# A minibinder for an ASCH domain-containing protein from Adlercreutzia

The binding site on this ASCH domain-containing protein from Adlercreutzia combines three kinds of chemistry. An exposed β-strand offers backbone hydrogen bonds, a neighboring helix mixes nonpolar side chains with glutamates, and a nearby loop carries aspartates. A 64-residue minibinder has to accommodate all three in a single orientation. All structures and binding effects described here come from computation, not from experiments at the bench.

Target sequence: MDAVLTVKQPYADRIMEGTKRYEFRRKAPARDIDGLYVHIAGTGPYAQAYVGVNCVHTGTPEAIWEYCSECAAIMPPGISREDFFAYFDGCETATAISLAPRPQVLNPPILLEYLGLKGAPQSIAYAKPQQPEIGDYTCPYCGHEQQATYDEWEGSDFEDRTTVWCRRCGQSFDVYREWVAYYTNVDPDPFSMCPGSESTERFRDGWRCRIGGCAAMKED

Starting binder: MEKKNILIRTVKRKDGYPKMILYFIDPETDKPYGVPEIRGRLTEDIVERYKEFLRQIFNVKDID

In the starting model, the binder's third strand pairs with the target strand at Val56 and Thr58. The binder's sheet and helix cover the target helix around Glu66, Tyr67, Glu70 and Cys71, and two binder arginines reach the target loop at Asp32 and Asp34. Each mutant is built on the working design, the best binder up to that point, and is compared with it.

## The acidic loop and the strand edge

With Arg13Gln/Arg39Asn in place, the binder is predicted to bind the target more loosely. In the starting design, Arg13 forms a salt bridge with target Asp32, while Arg39 hydrogen-bonds to the backbone of target Pro29 and pairs, backbone to backbone, with Val56. The mutant has no reliably modelled pose, so its contacts are unknown. Removing two positive charges near an acidic loop is a plausible cause, but the two effects cannot be separated. Neither substitution is kept.

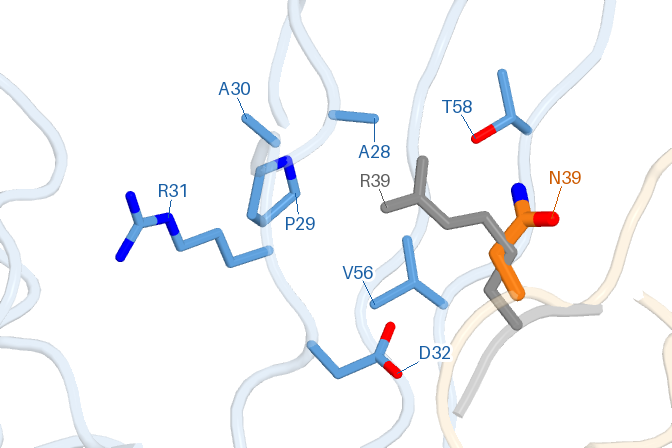
Arg39Asn near target Pro29, Asp32 and Val56, with the mutant laid onto the earlier pose, the old side chain in gray, the new one in orange and target residues in blue. Each close-up shows one of several predicted models, with close polar atoms joined by dashes; some don't hold up in repeat predictions, and the text doesn't count them.

Per the model, Val35Pro probably impairs recognition of the target. Binder Val35, in the third strand, only grazes target Thr58, Gly59 and Ala63, and the proline mutant cannot be placed with confidence. Such light contacts do little to explain the loss. Proline restricts the backbone and here sits directly before another proline, so it may distort the approach to the strand pairing. Val35 stays.

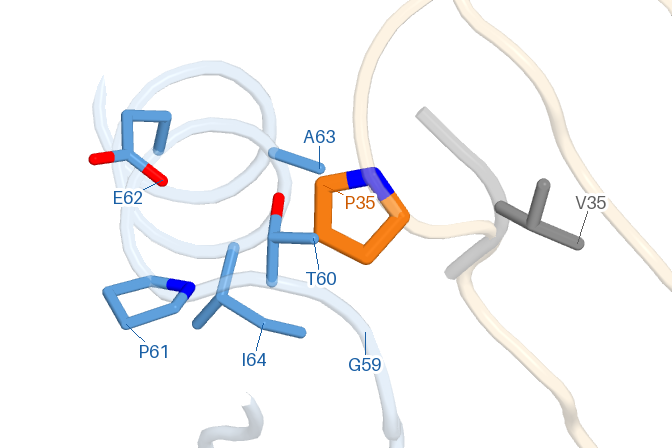
Val35Pro laid onto the earlier pose, beside the target stretch from Gly59 to Ile64.

Under Glu37Asn, the computed affinity moves downward. Binder Glu37 makes a backbone hydrogen bond with target Thr58, and the mutant's binding geometry is uncertain. Asparagine could in principle make the same bond, so the contact alone does not account for the result. Its short polar side chain tends to suit turns better than strands, which may unsettle the pairing. The starting binder remains the working design.

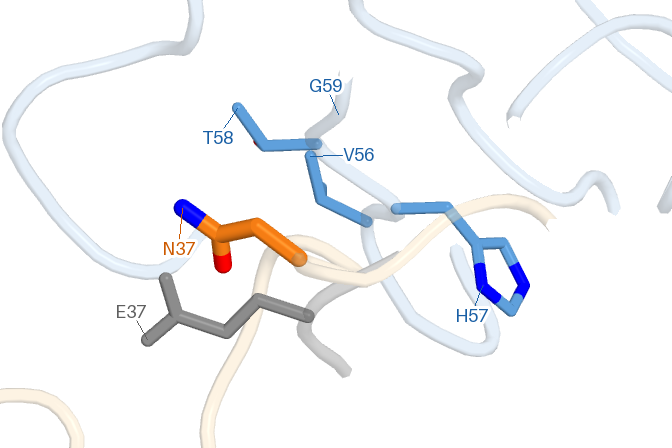
Glu37Asn superposed on the earlier pose, alongside target Val56, His57, Thr58 and Gly59.

## The face of the target helix and the flanking charges

The Tyr33Arg mutant's predicted affinity is higher than that of the working design. Binder Tyr33 rests against target Glu66 and hydrogen-bonds to it, and arginine replaces these contacts with a salt bridge. A flexible, positive side chain seems the better partner for this carboxylate. The gain comes even though the salt bridge between binder Arg41 and target Asp34 drops out of this model. Tyr33Arg is carried forward.

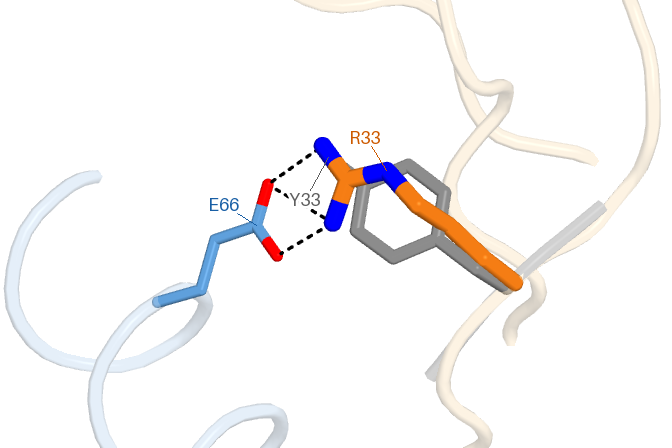
Tyr33Arg and target Glu66, with the old binder laid onto the new pose.

Introduced into the working design, Arg13Phe produces a predicted loss in binding. The salt bridge from binder Arg13 to target Asp32 is chemically impossible for phenylalanine, and no dependable pose emerges for the mutant. Because this substitution is made alone, it shows that position 13 matters in its own right, most likely through its charge. Arg13 is retained.

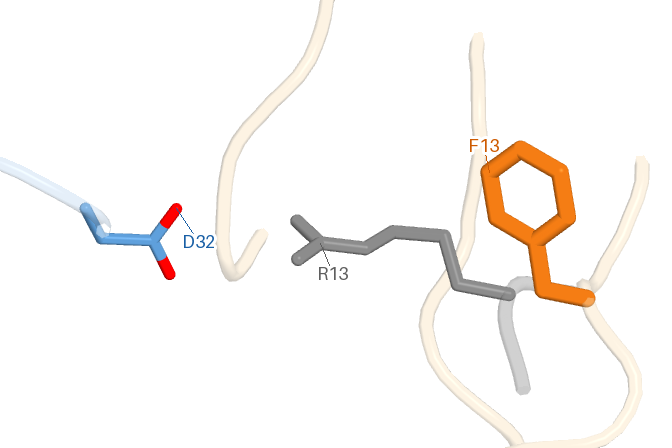
Arg13Phe shown with target Asp32.

Once Phe24Trp is made, the binder is expected to hold the target less tightly. Binder Phe24, in the second strand, lies against target Glu66 and Tyr67. The model does not settle on a position for the mutant. Tryptophan is still aromatic, but its larger ring system and polar NH may fit poorly in a space that suits a plain phenyl ring. The substitution is dropped.

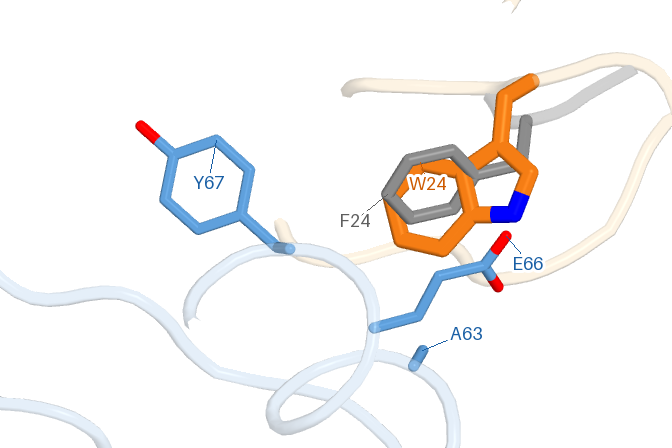
Phe24Trp overlaid on the earlier pose, next to target Ala63, Glu66 and Tyr67.

According to the model, Arg13His/Phe24Tyr probably impairs recognition severely. Both positions touch the target in the working design, Arg13 at Asp32 and Phe24 at Glu66 and Tyr67, and the mutant yields no trustworthy complex. Histidine is shorter than arginine and mostly neutral, while tyrosine adds a hydroxyl to a packed ring. This mutant alone cannot apportion the loss, and the pair is discarded.

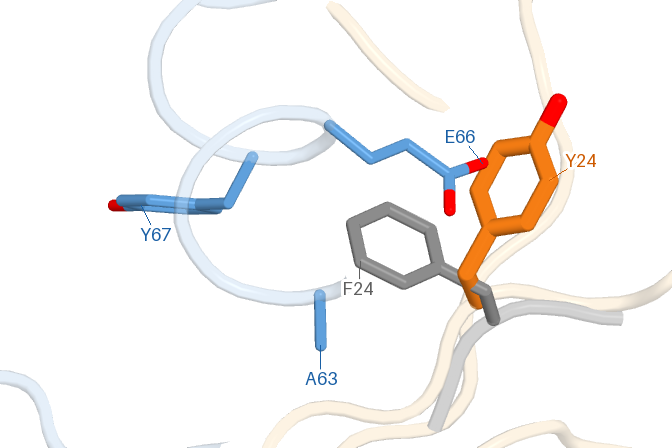
The Phe24Tyr substitution of the double mutant, laid onto the earlier pose near target Ala63, Glu66 and Tyr67.

With Phe24Tyr alone, the predicted affinity falls. Again the pose is too uncertain to show what becomes of the packing against target Glu66 and Tyr67. Tyrosine and tryptophan both add bulk and a polar group, which suggests that this spot has little tolerance for one or both. The drop is smaller than in the double mutant, implying that Arg13His carries a cost of its own there. Phe24 stays.

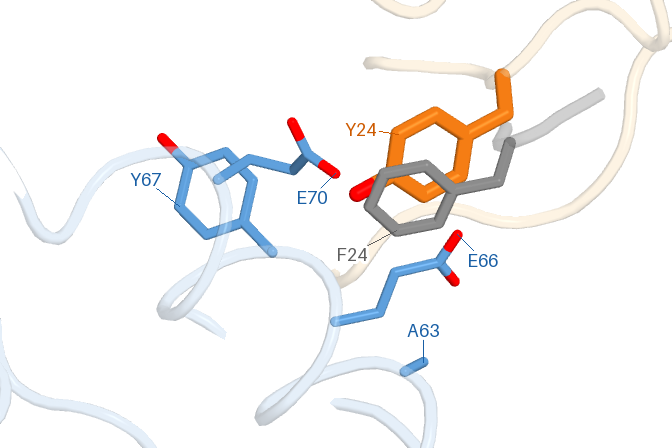
Phe24Tyr with target Ala63, Glu66, Tyr67 and Glu70.

## The paired strands

The modelled affinity of the Glu37Asp mutant is far lower than that of the working design. The contact at stake is the backbone hydrogen bond to target Thr58, and the mutant cannot be positioned reliably. Aspartate preserves the charge, so charge alone is evidently not what binder position 37 needs. Like asparagine, it is shorter than glutamate and a poor strand former, a possible explanation for both results. Glu37 is kept.

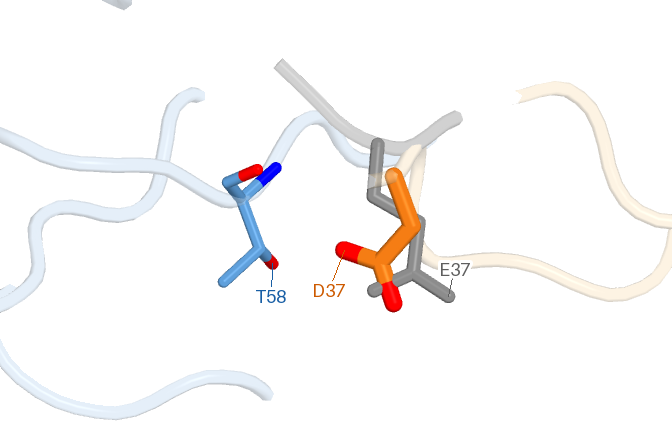
Glu37Asp laid onto the earlier pose, with target Thr58.

In the working design, Arg39Tyr/Thr43Asp produces a large predicted gain in binding. By this stage, binder Arg39 contributes only its backbone hydrogen bond with target Val56. Tyr39 preserves that bond and also lays its ring against target Val56 and Thr58, and the binder shifts its pose. Loop position 43 has no persistent target contact as either threonine or aspartate. Aromatic packing across the paired strands is an attractive explanation, but neither substitution is tested alone, so the credit belongs to the pair. Both are carried forward.

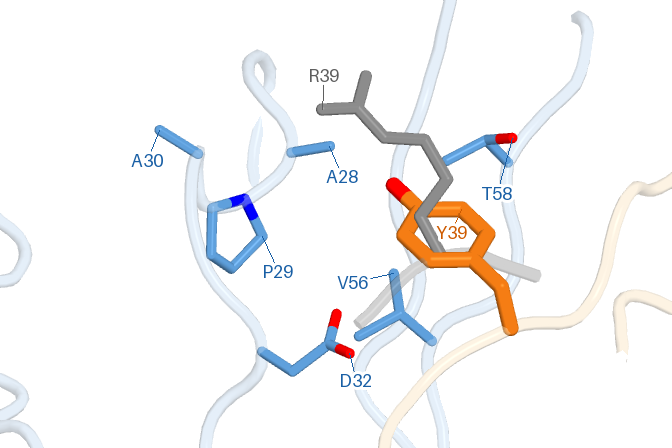
Arg39Tyr with target Val56 and Thr58 and the nearby Ala28, Pro29, Ala30 and Asp32.

With Pro36Val in place, the binder is predicted to bind much more tightly. Binder Pro36 touches target Ala63, Ile64 and Tyr67. Valine keeps the first two contacts and trades Tyr67 for His57, bridging the target's helix and strand. It also favors β-structure and restores a backbone NH, so it may steady the pairing strand while filling this largely nonpolar spot. Pro36Val joins the working design.

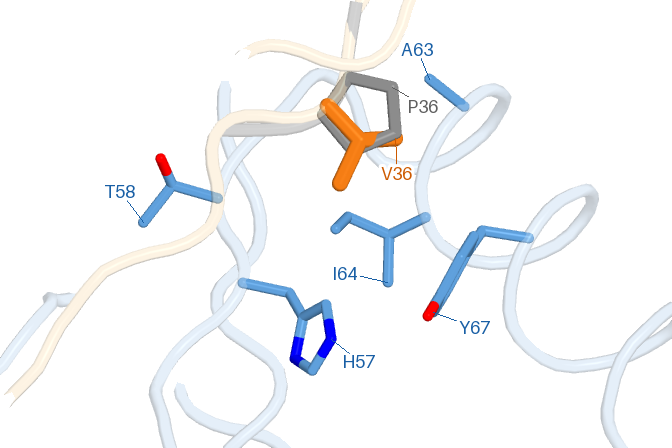
Pro36Val among target His57, Thr58, Ala63, Ile64 and Tyr67.

## The binder's helix and loops

Per the model, Ile57Val probably leaves recognition intact. Ile57, in the binder's helix, contacts target Glu70, Cys71 and Ile74. Valine, one carbon smaller, still meets Glu70 and Cys71 but no longer reaches Ile74. That contact seems dispensable, perhaps because binder Phe53 also covers Ile74. With no clear gain, the working design keeps Ile57.

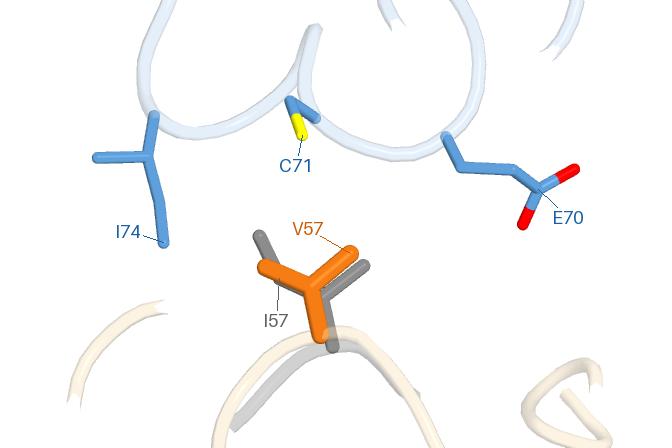
Ile57Val facing target Glu70, Cys71 and Ile74.

Under Ile46Asp, the computed affinity stays about where it is. Neither side chain at this binder helix position engages the target consistently, which probably explains why so large a chemical change is tolerated. Elsewhere, binder Leu42 gains a contact with target Cys55, and binder Phe58 loses one with Cys71. The substitution is not adopted.

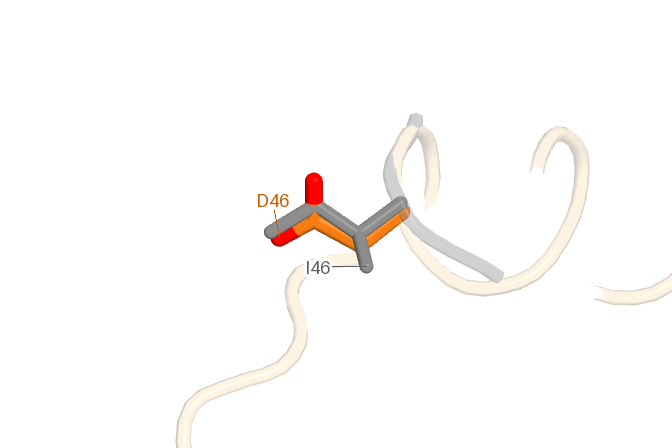
Ile46Asp, with no target residue close enough to be drawn.

The Lys4Tyr mutant's predicted affinity is far lower than the working design's. Binder Lys4 lies along target Glu66 and Glu70 and forms salt bridges with both, whereas tyrosine makes no lasting contact. The pose shifts, and binder Ile57 loses touch with target Ile74. Since Ile57Val gives up that same contact without apparent cost, the missing salt bridges are the likelier cause. Lys4 stays.

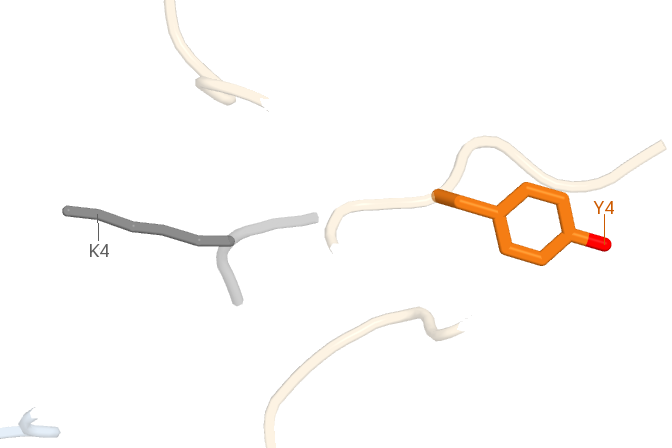
Lys4Tyr with the old binder laid onto the new pose and no target residue near enough to show.

Added to the working design, Ile8Val/Ile57Val produces essentially no net change in predicted binding. Position 8, in the binder's first strand, has no steady contact with the target before or after. Val57 again touches target Glu70 and Cys71 but not Ile74, and binder Leu42 picks up target Cys55. Both small trims appear tolerated, but neither is carried forward.

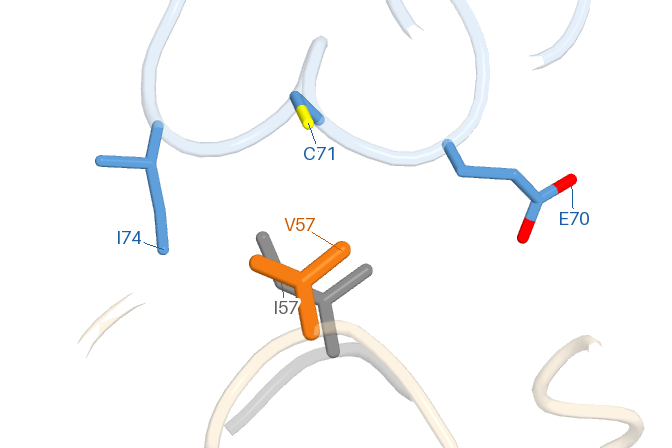
The Ile57Val substitution of Ile8Val/Ile57Val, with target Glu70, Cys71 and Ile74.

With Ile46Asp/Ile57Val, the binder is expected to bind about as before. Binder position 46 remains out of steady contact, Val57 falls short of target Ile74, and binder Leu42 again meets target Cys55. Two substitutions that are neutral separately are also neutral together, and the working design is unchanged.

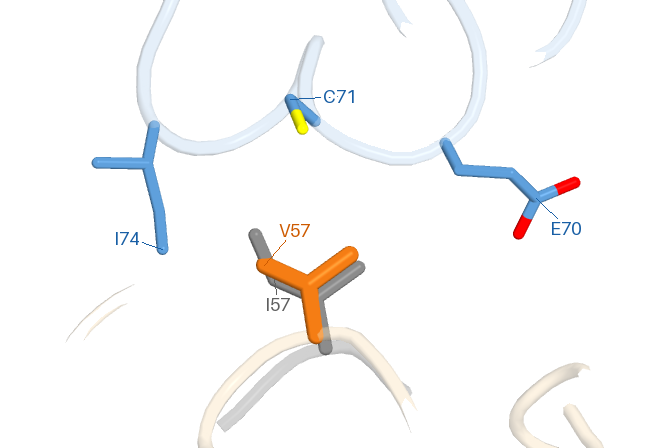
The Ile57Val substitution of Ile46Asp/Ile57Val, beside target Glu70, Cys71 and Ile74.

In the model, Asp30Gly probably leaves recognition much as it is. This binder loop position makes no sustained target contact with either residue. Removing a negative charge might be expected to help against an acidic site, but this one may be too distant to matter. Asp30 is retained.

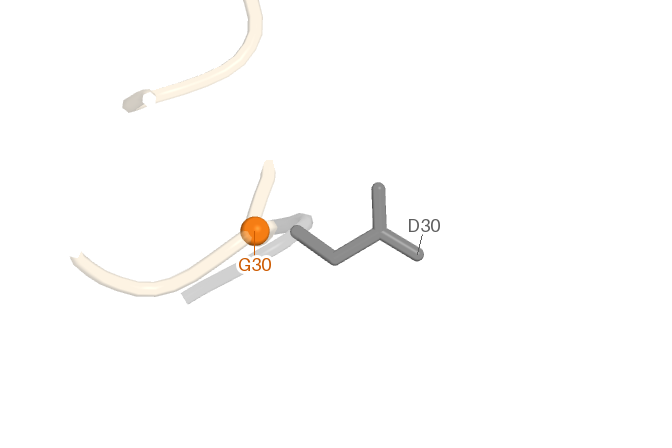
Asp30Gly, with no target residue within drawing range.

## The whole interface

The best design overall carries Tyr33Arg/Pro36Val/Arg39Tyr/Thr43Asp. Its predicted binding is far better than that of the starting binder, and its interface is modelled with confidence. The salt bridge from binder Arg41 to target Asp34 is present again, although binder Asp15 sits close to the like-charged target Asp32.

Final binder: MEKKNILIRTVKRKDGYPKMILYFIDPETDKPRGVVEIYGRLDEDIVERYKEFLRQIFNVKDID

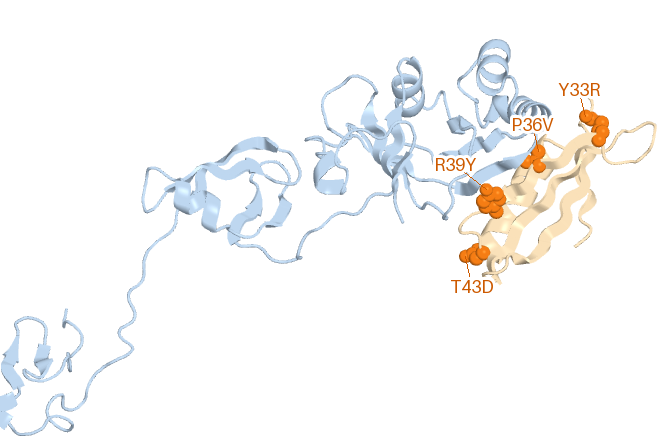
The final complex, with the target in pale blue, the binder in pale orange and the side chains that differ from the start as orange spheres.

## What the target wants from a binder

The predictions favor positive side chains opposite the target's carboxylates: binder Lys4 for Glu66 and Glu70, Arg33 for Glu66, and Arg13 for Asp32. Aromatic residues fare worse at all three positions.

Along the target's exposed strand, they favor a regular β-strand partner. Binder Val36 packs between target His57, Ala63 and Ile64, Glu37 pairs with Thr58, and Tyr39 pairs with Val56 while covering Val56 and Thr58, though its benefit is seen only together with Asp43. Proline at 35 or 36 and asparagine or aspartate at 37 are best avoided.

Against the target helix, the models prefer phenylalanine at binder position 24 to tyrosine or tryptophan. Binder Leu22, Phe53, Leu54 and Phe58 complete the nonpolar cover from target Tyr67 to Met75, while Ile38 and Tyr50 meet target Cys55 and His57, but none of these is varied. Position 57 accepts isoleucine or valine, and the substitutions tried at 8, 30 and 46, away from the contact surface, make little predicted difference.